# Editing a minibinder against methylated-DNA--protein-cysteine methyltransferase

The target is the DNA repair protein methylated-DNA--protein-cysteine methyltransferase: MFAEMNSPIGKIRIYACDKGIIRICIGQTPPLKISYAPSSSRAKTLLEGALKELSEYFAGERCEFTVPVNPQGTDFELKVWNAVKRIPYGETRTYKDIAAEIGSPRAFRAVGNALSRNPVPILIPCHRVVRSNGKLGGYTAGIKVKKYLLELEEKYKEKCKKRGTR

The starting design is a 68-residue minibinder: SEWERLRRRLEELERRHPDQMTVRFEPVRWGGGRRAMVVPIIYFEPEDSVRAAASELADRVVAAYAAQ

The predicted pose of the binder on its target:
Amino acid sequence: MFAEMNSPIGKIRIYACDKGIIRICIGQTPPLKISYAPSSSRAKTLLEGALKELSEYFAGERCEFTVPVNPQGTDFELKVWNAVKRIPYGETRTYKDIAAEIGSPRAFRAVGNALSRNPVPILIPCHRVVRSNGKLGGYTAGIKVKKYLLELEEKYKEKCKKRGTR
Amino acid sequence: SEWERLRRRLEELERRHPDQMTVRFEPVRWGGGRRAMVVPIIYFEPEDSVRAAASELADRVVAAYAAQ
């Protein structure tokens, strides 16, 4: 099952199964063939939680997501996405930082490919990964969206430090 | 008002397709909390027949609300 909502970054479409959020599509992201689990009260509850947390995030009221994600990918992709999930709100890392963290320090091009395949953007915060020269790099939903998310987080990062980790 | 008229059209679409979609209207804040909005949140079954119409009405509700 999936849900749609409008947001400051465009239309967001969110897919869930009983184990967590499996995909988020932002704006004019090309249609993907998505295999769904059957609808369930568990999947609906997870969607409701994700939509609430995203609404709070866009309001600058939420710094960390608690809703579970259940992305599918290769072992390498899962390592990359897990490392990206550990980047704190309002901080950035480089592609090389991620490659080093996952034990493959020369694999920064492969890290970039894994990030372009991130099925659950925002909840897996690939927008926080930038190039070592300070430039943003690419983003599947477009550079304007990436810039918006980074600017939102920069505006509220001091509020997050005062409250501790949420 | 125009957003209320569009809201009712979206609710009518829900009534016609109770097995395909459910809609809620959620008060939210955008622009880092400075901008109050009312946003349709639409839950879909895996049937795609109503999605395009519901999604377009939701865009129009948000646009009309923002313009008031």
């Amino acid at each position: 099952m999936f849900a749609e909502m409008n947001s400051p970054i465009g239309k967001i479409r969110i897919y869930a199964c009983d184990k967590g959020i499996i995909r988020i599509c932002i704006g004019q992201t090309p249609p993907l063939k998505i295999s769904y689990a059957p609808s369930s009260s568990r999947a609906k509850t997870l969607l409701e939680g994700a939509l609430k947390e995203l609404s709070e995030y866009f309001a600058g009221e939420r710094c960390e997501f608690t809703v579970p994600v259940n992305p599918q990918g290769t072992d390498f992709e899962l390592k990359v996405w897990n490392a990206v999930k550990r980047i704190p709100y309002g901080e950035t890392r480089t592609y090389k930082d991620i490659a080093a963290e996952i034990g493959s320090p020369r694999a920064f091009r492969a890290v970039g490919n894994a990030l372009s395949r991130n099925p659950v953007p925002i909840l897996i915060p690939c927008h926080r990964v930038v190039r070592s020269n300070g430039k943003l790099g690419g983003y599947t939903a477009g550079i304007k969206v990436k810039k918006y998310l980074l600017e939102l987080e920069e505006k509220y990062k001091e509020k997050c430090k005062k409250r501790g980790t949420r | 008002s125009e957003w209320e008229r569009l809201r009712r059209r979206l609710e009518e679409l829900e009534r016609r397709h109770p097995d395909q979609m459910t809609v809620r209207f959620e008060p939210v804040r955008w622009g880092g909390g400075r901008r109050a909005m009312v946003v349709p949140i639409i839950y879909f079954e895996p049937e795609d027949s109503v999605r395009a119409a519901a999604s377009e009405l939701a865009d129009r509700v948000v646009a009309a609300y923002a313009a008031q």

The site centres on the target's opening stretch, M1 to P8, flanked by K11 and R13 on a strand and L47, E48 and L51 on a helix. The binder meets it mainly with its third strand, second helix and W30. All structures and binding effects here are computed, not measured. Each mutant is compared with the baseline, the best design so far.

## 1. V62I

V62, on the binder's second helix, rests against target N6. Should you expect V62I to boost binding?

Prediction: No, expect a steep decline. The mutant has no reliable placement on the target. Perhaps there is too little room for isoleucine's extra carbon.

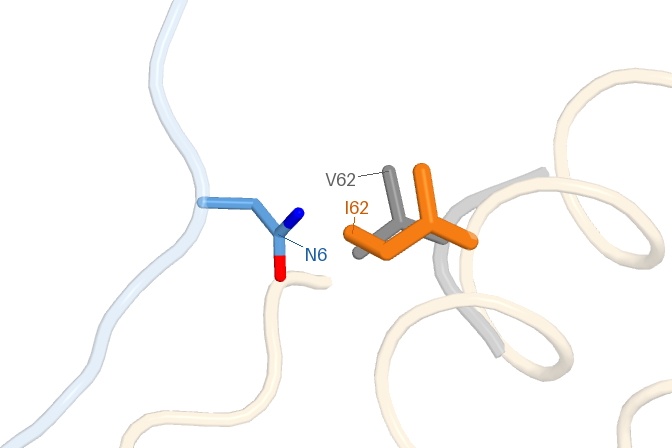
V62I beside target N6, with the old side chain gray, the new one orange and target residues blue. Here and below, any dashes link polar atoms that lie close in one sampled model; the description keeps to bonds found in a majority of the models.

## 2. D59E

On the same helix, D59 hydrogen-bonds to target N6 and forms a salt bridge with target K11. If the binder carried D59E, would binding get stronger?

Prediction: No, it would weaken, and its position becomes uncertain. The charge is unchanged, so aspartate's shorter reach may matter.

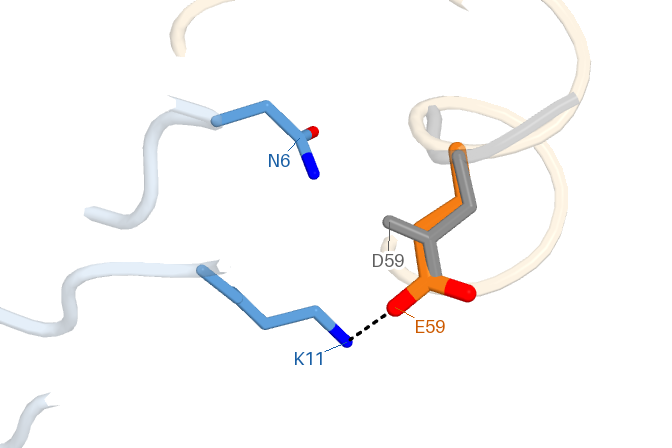
D59E with target N6 and K11.

## 3. V39H

Binder loop residue V39 lies against target N6. How does binding shift, if at all, with V39H?

Prediction: It shifts sharply upward, and this mutant becomes the baseline. H39 keeps the packing and adds side-chain and backbone hydrogen bonds with N6. The binder also moves: W30 reaches target F58, G31 pairs backbones with F58, and M37 gains a backbone bond to N6. Binder I41 leaves target L51, I42 loses its backbone bond to target E4, and R34 moves away from the like-charged target K155. The gain may owe as much to this rearrangement as to histidine's own bonds.

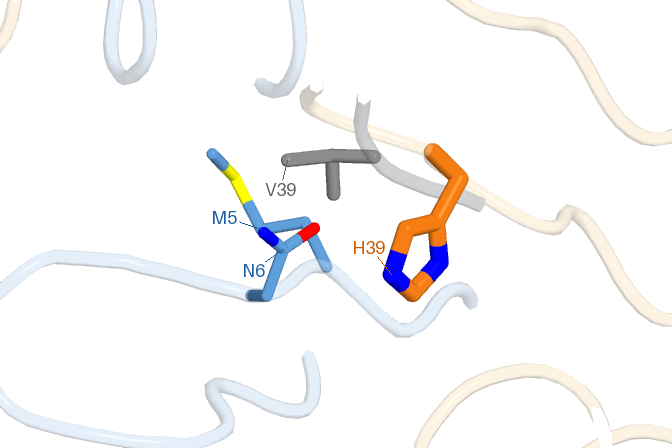
V39H with target M5 and N6.

## 4. R51M

R51, on the binder's second helix, leans on target F2 but sits near the target's positive R13. Is R51M likely to boost binding?

Prediction: No, expect a large decline. Methionine keeps the F2 contact without the repulsion, and binder S55 and D59 gain hydrogen bonds to target E4 and N6. However, binder G31, M37 and H39 lose their backbone bonds to the target, which may outweigh those gains.

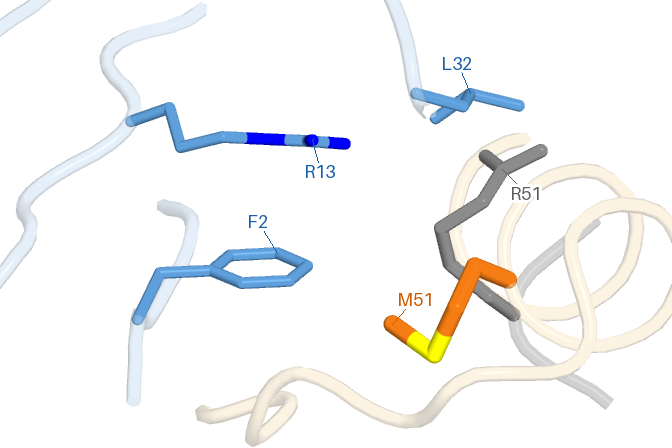
R51M with target F2, R13 and L32.

## 5. V38T

V38, on the binder's second strand, only grazes target M5, N6 and S55. Would V38T make binding stronger?

Prediction: No, it would weaken greatly, leaving no dependable binding arrangement. Threonine swaps a methyl for a polar hydroxyl, but such light contacts do not explain so large a loss.

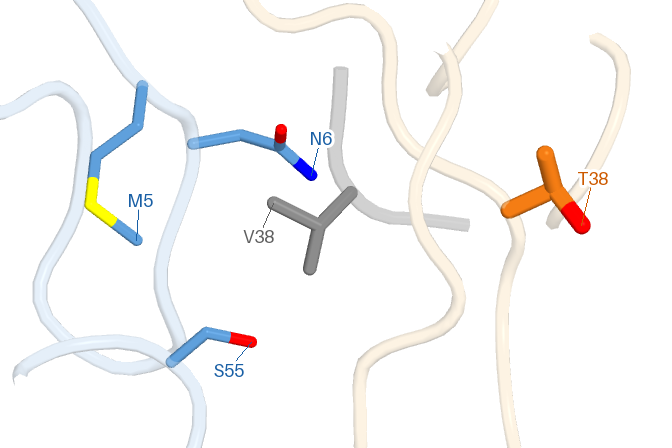
V38T laid onto the baseline's pose, with target M5, N6 and S55.

## 6. M37L and Y43K

Binder M37, on the second strand, has a backbone bond to target N6. Y43, on the third, pairs backbones with target F2 and packs against F2 and E4. Which way, if any, does binding move with M37L and Y43K?

Prediction: It moves far downward, and the complex is poorly defined. Losing the aromatic ring is a plausible cause, though the two edits cannot be separated here.

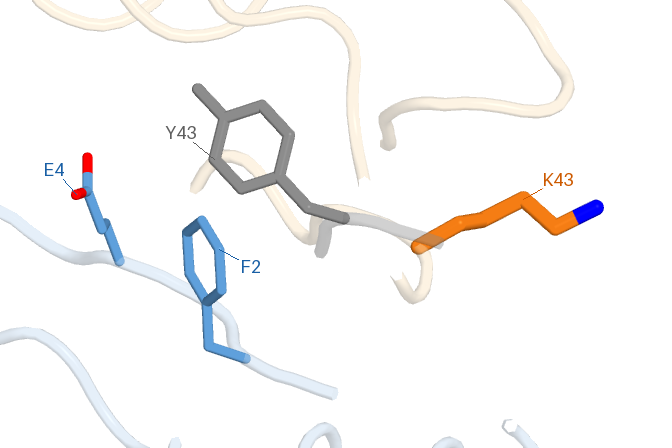
Y43K with target F2 and E4.

## 7. Y43G

Binder Y43 meets target F2 through both backbone and packing, and also touches target E4. Should you expect a boost from Y43G alone?

Prediction: No, expect a severe drop, with no convincing fit. Glycine removes the ring and makes the backbone more flexible, probably undermining both packing and strand pairing.

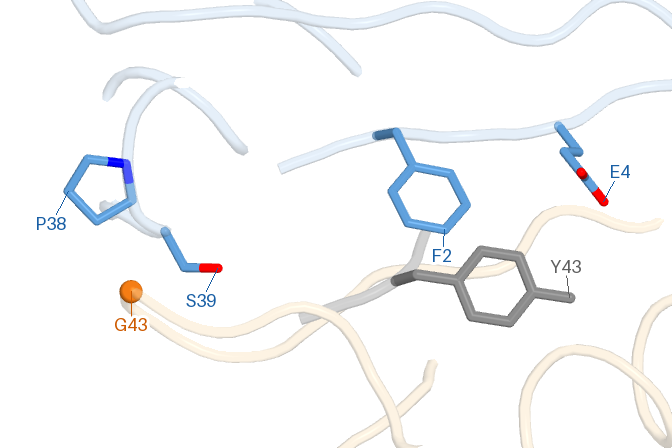
Y43G laid onto the baseline's pose, with target F2, E4, P38 and S39.

## 8. P46E and D59V

Binder loop residue P46 sits against target F2, while D59 forms its salt bridge with target K11. If the binder carried P46E and D59V, would it bind more strongly?

Prediction: No, it would bind much more weakly, without a settled position. One edit puts charge beside a nonpolar ring and the other removes a lysine's acidic partner. Either could be responsible.

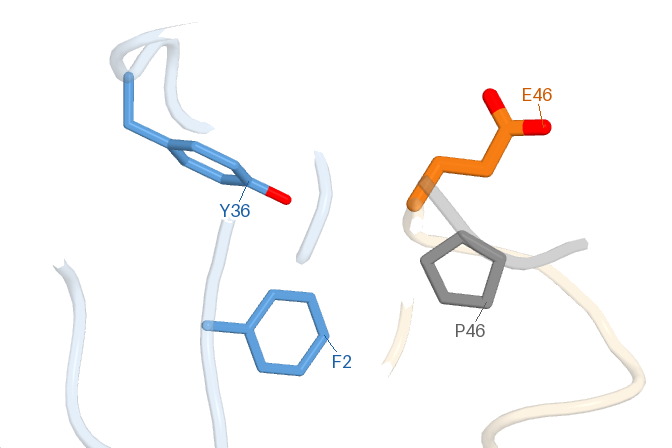
P46E laid onto the baseline's pose, with target F2 and Y36.

## 9. R29Y

R29, on the binder's first strand, just brushes target A59 in the baseline. How does binding change, if at all, with R29Y?

Prediction: It shifts downward. Tyrosine makes the same faint contact, so the ring finds no new packing, and the contacts leave the decline unexplained.

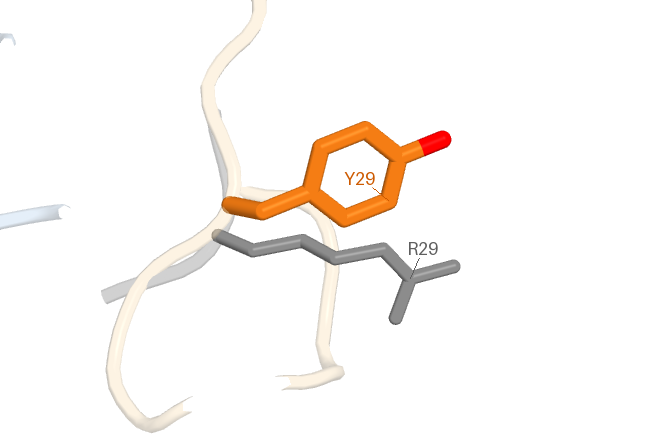
R29Y, with no target residue close enough to draw.

## 10. I42Y

I42, on the binder's third strand, nestles against target L47, E48 and L51. Should I42Y be expected to improve binding?

Prediction: No, expect a large decline. The mutant cannot be placed with confidence. This helical patch probably suits a compact nonpolar side chain better than a long ring with a polar tip.

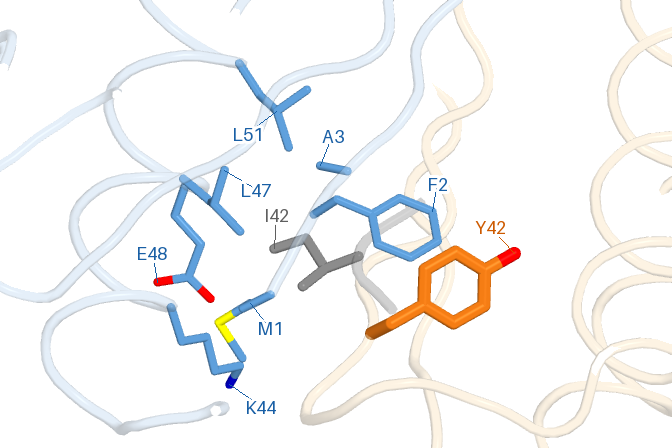
I42Y laid onto the baseline's pose, with target residues including M1, L47, E48 and L51.

## 11. S55W

The binder's S55, on its second helix, hydrogen-bonds to target K11. Would binding get stronger with S55W?

Prediction: No, it would weaken considerably. Tryptophan hydrogen-bonds to target E4 and covers E4, M5, N6 and K11, and the binder shifts. Its H39, I41 and R51 gain contacts with target M5, L51 and E4, but its G31, G32 and M37 lose backbone bonds to target F58, Y156 and N6. The bulky ring seems to gain packing at the expense of better anchors.

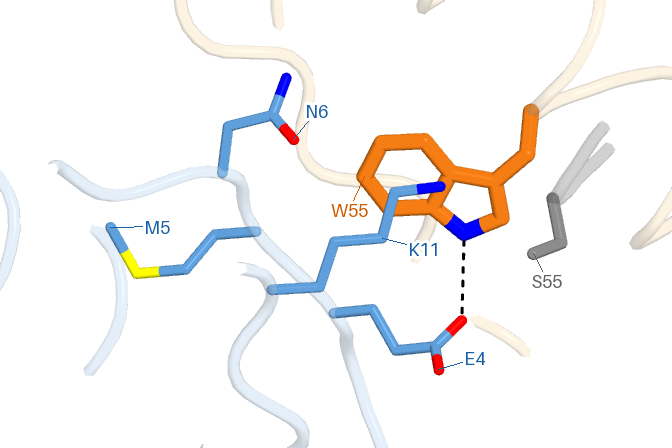
S55W with target E4, M5, N6 and K11.

## 12. S55Y

The baseline still has its S55 bonded to target K11. How does binding shift, if at all, with S55Y?

Prediction: It shifts steeply downward, and no trustworthy pose emerges. Together with tryptophan, this suggests that the position has little room for an aromatic ring.

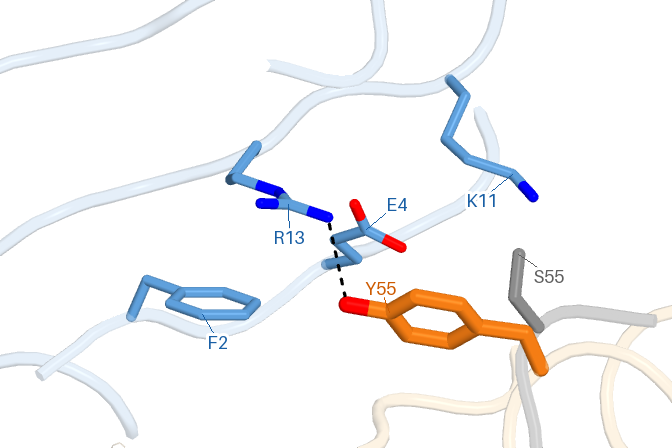
S55Y with target F2, E4, K11 and R13.

## 13. G31A

Binder loop residue G31 hydrogen-bonds backbone to backbone with target F58. Should you expect G31A to boost binding?

Prediction: Yes, a boost is likely, and G31A joins V39H in the baseline. Alanine keeps the bond and adds packing against target Y156. Its methyl probably fills a small gap by the ring and may steady the loop.

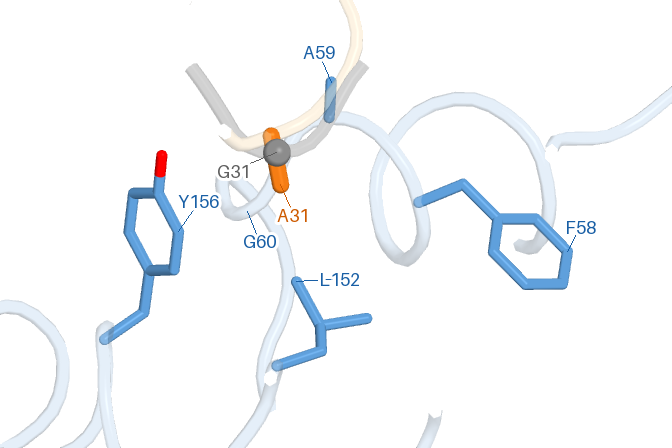
G31A with target F58, A59, G60, L152 and Y156.

## 14. A58S

A58, on the binder's second helix, has no consistent target contact. If the binder carried A58S, would binding get stronger?

Prediction: Yes, it would, and A58S is carried forward. Serine lightly touches target K11, while binder F44 gains contact with target S39. A small hydroxyl may suit the lysine's surroundings, though so faint a contact is only a partial explanation.

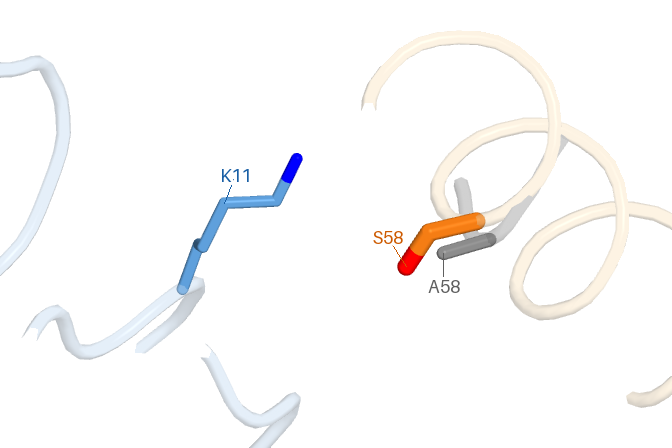
A58S with target K11.

## 15. S58M

Binder S58 now skims target K11. What happens to binding with S58M?

Prediction: It goes down, so serine stays. Methionine packs against target E4, M5 and K11, but binder F44 loses target S39. A long nonpolar chain may be a poor match for these charged neighbours, despite touching more of them.

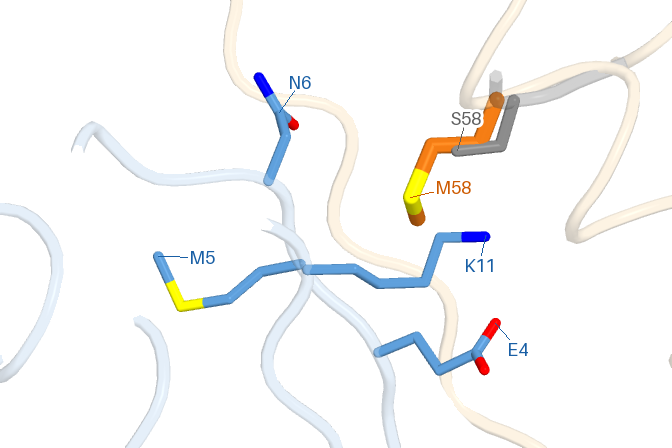
S58M with target E4, M5, N6 and K11.

## 16. W30Y

W30, on the binder's first strand, lies across the target's S7, P8, S55 and F58. Is W30Y likely to boost binding?

Prediction: No, expect essentially no change, and the baseline keeps tryptophan. Tyrosine retains all of that packing except target S55, suggesting that either ring covers the important part of the patch.

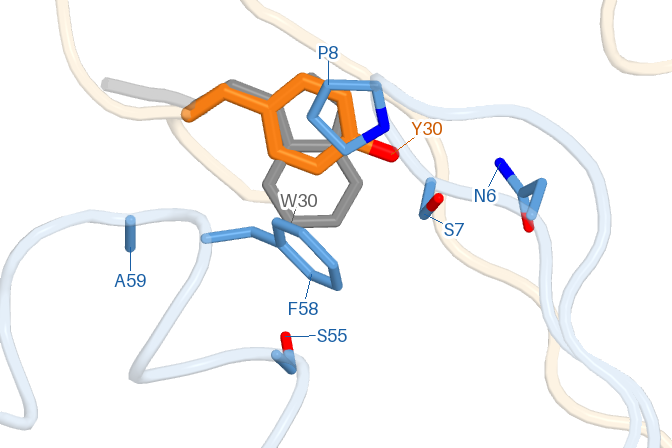
W30Y with target residues including S7, P8, S55 and F58.

## 17. I41S and I42V

On the binder's third strand, I41 pairs backbones with target E4, and I42 presses against target E48 and L51. Would I41S with I42V strengthen binding?

Prediction: No, it would weaken sharply. S41 keeps the backbone bond, but V42 contacts target M1 in place of the helix, and binder F44 loses target S39. Valine may be too short, or serine may support the strand poorly; neither edit is tested alone.

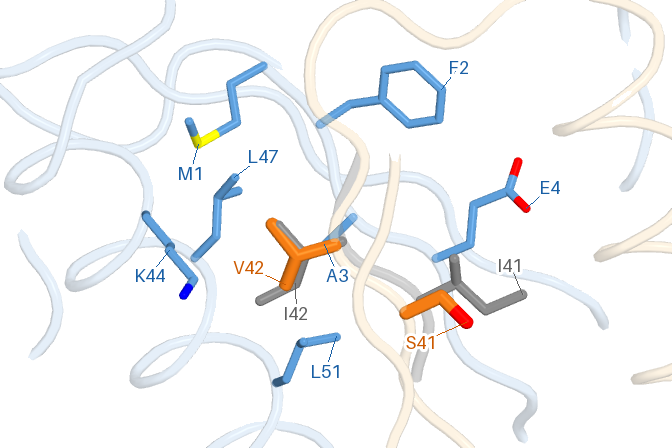
I41S and I42V with target residues including M1, E4, L47 and L51.

## 18. F44Y and E45D

In a binder loop, F44 rests on target M1, S39 and K44, while E45 grazes target Y36, P38 and S39. How does binding shift, if at all, with F44Y and E45D?

Prediction: It hardly shifts, and neither edit is kept. D45 hydrogen-bonds to the backbone and side chain of target S39. Y44 keeps target M1 and K44 but loses S39, and binder W30 loses target S7. The gains and losses may cancel.

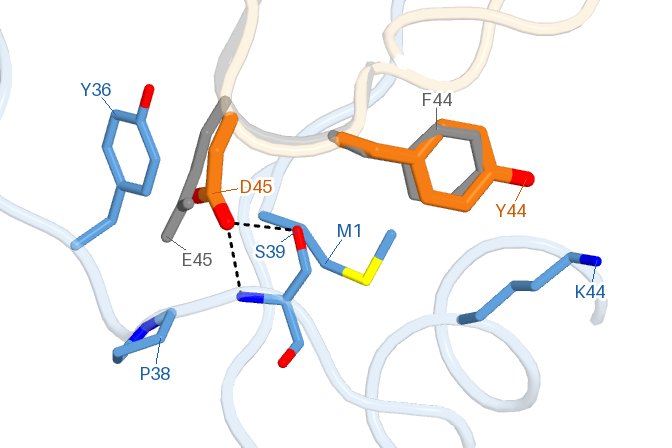
F44Y and E45D with target M1, Y36, P38, S39 and K44.

## 19. V28R and H39V

V28, on the binder's first strand, makes only glancing contact with target S55. Binder H39 has backbone and side-chain bonds with target N6. Should you expect V28R with H39V to boost binding?

Prediction: Yes, a boost is likely, and both edits are kept. R28 hydrogen-bonds to target S55, packs against target A59 and forms a salt bridge with target E61. V39 loses the side-chain bond to N6 but keeps the backbone bond, and binder I42 regains target L47. Arginine's reach and charge plausibly help, although the edits are not separated. Histidine appears dispensable in this setting.

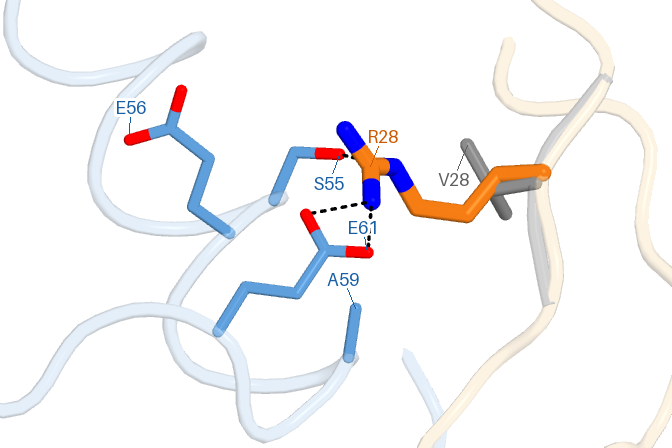
V28R with target S55, E56, A59 and E61.

## The resulting design

The best design overall is mutant 19: SEWERLRRRLEELERRHPDQMTVRFEPRRWAGGRRAMVVPIIYFEPEDSVRAAASELSDRVVAAYAAQ

It carries V28R, G31A and A58S, with position 39 back at valine, and is predicted to bind far better than the start, with a confidently modelled interface.

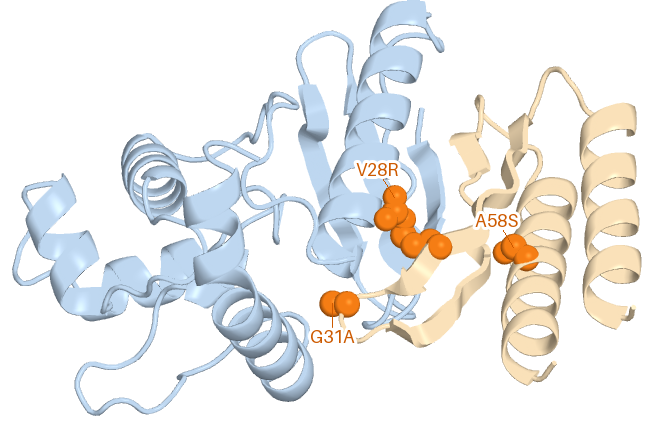
The whole final complex, with the target pale blue, the binder pale orange and side chains that differ from the start as orange spheres.

## What this target wants from a binder

The predictions favor a framework of backbone hydrogen bonds: binder I41 and Y43 to target E4 and F2, binder M37 and V39 to target N6, and binder A31 and G32 to target F58 and Y156.

Around it, they favor closely fitted nonpolar side chains on the binder: isoleucine at 42 against the target's L47 and L51, tyrosine at 43 over target F2, tryptophan or tyrosine at 30 by target P8 and F58, alanine at 31, and valines at 38 and 62. Target K11 is best served by short polar partners, the binder's S55, S58 and D59. Binder R28 complements target E61, and binder R51 is preferred to methionine despite a nearby positive charge.

The predictions argue against aromatic bulk at binder positions 42 and 55, longer side chains at 58, 59 and 62, and glycine at 43. They also discourage gaining local contacts at the cost of backbone bonds elsewhere.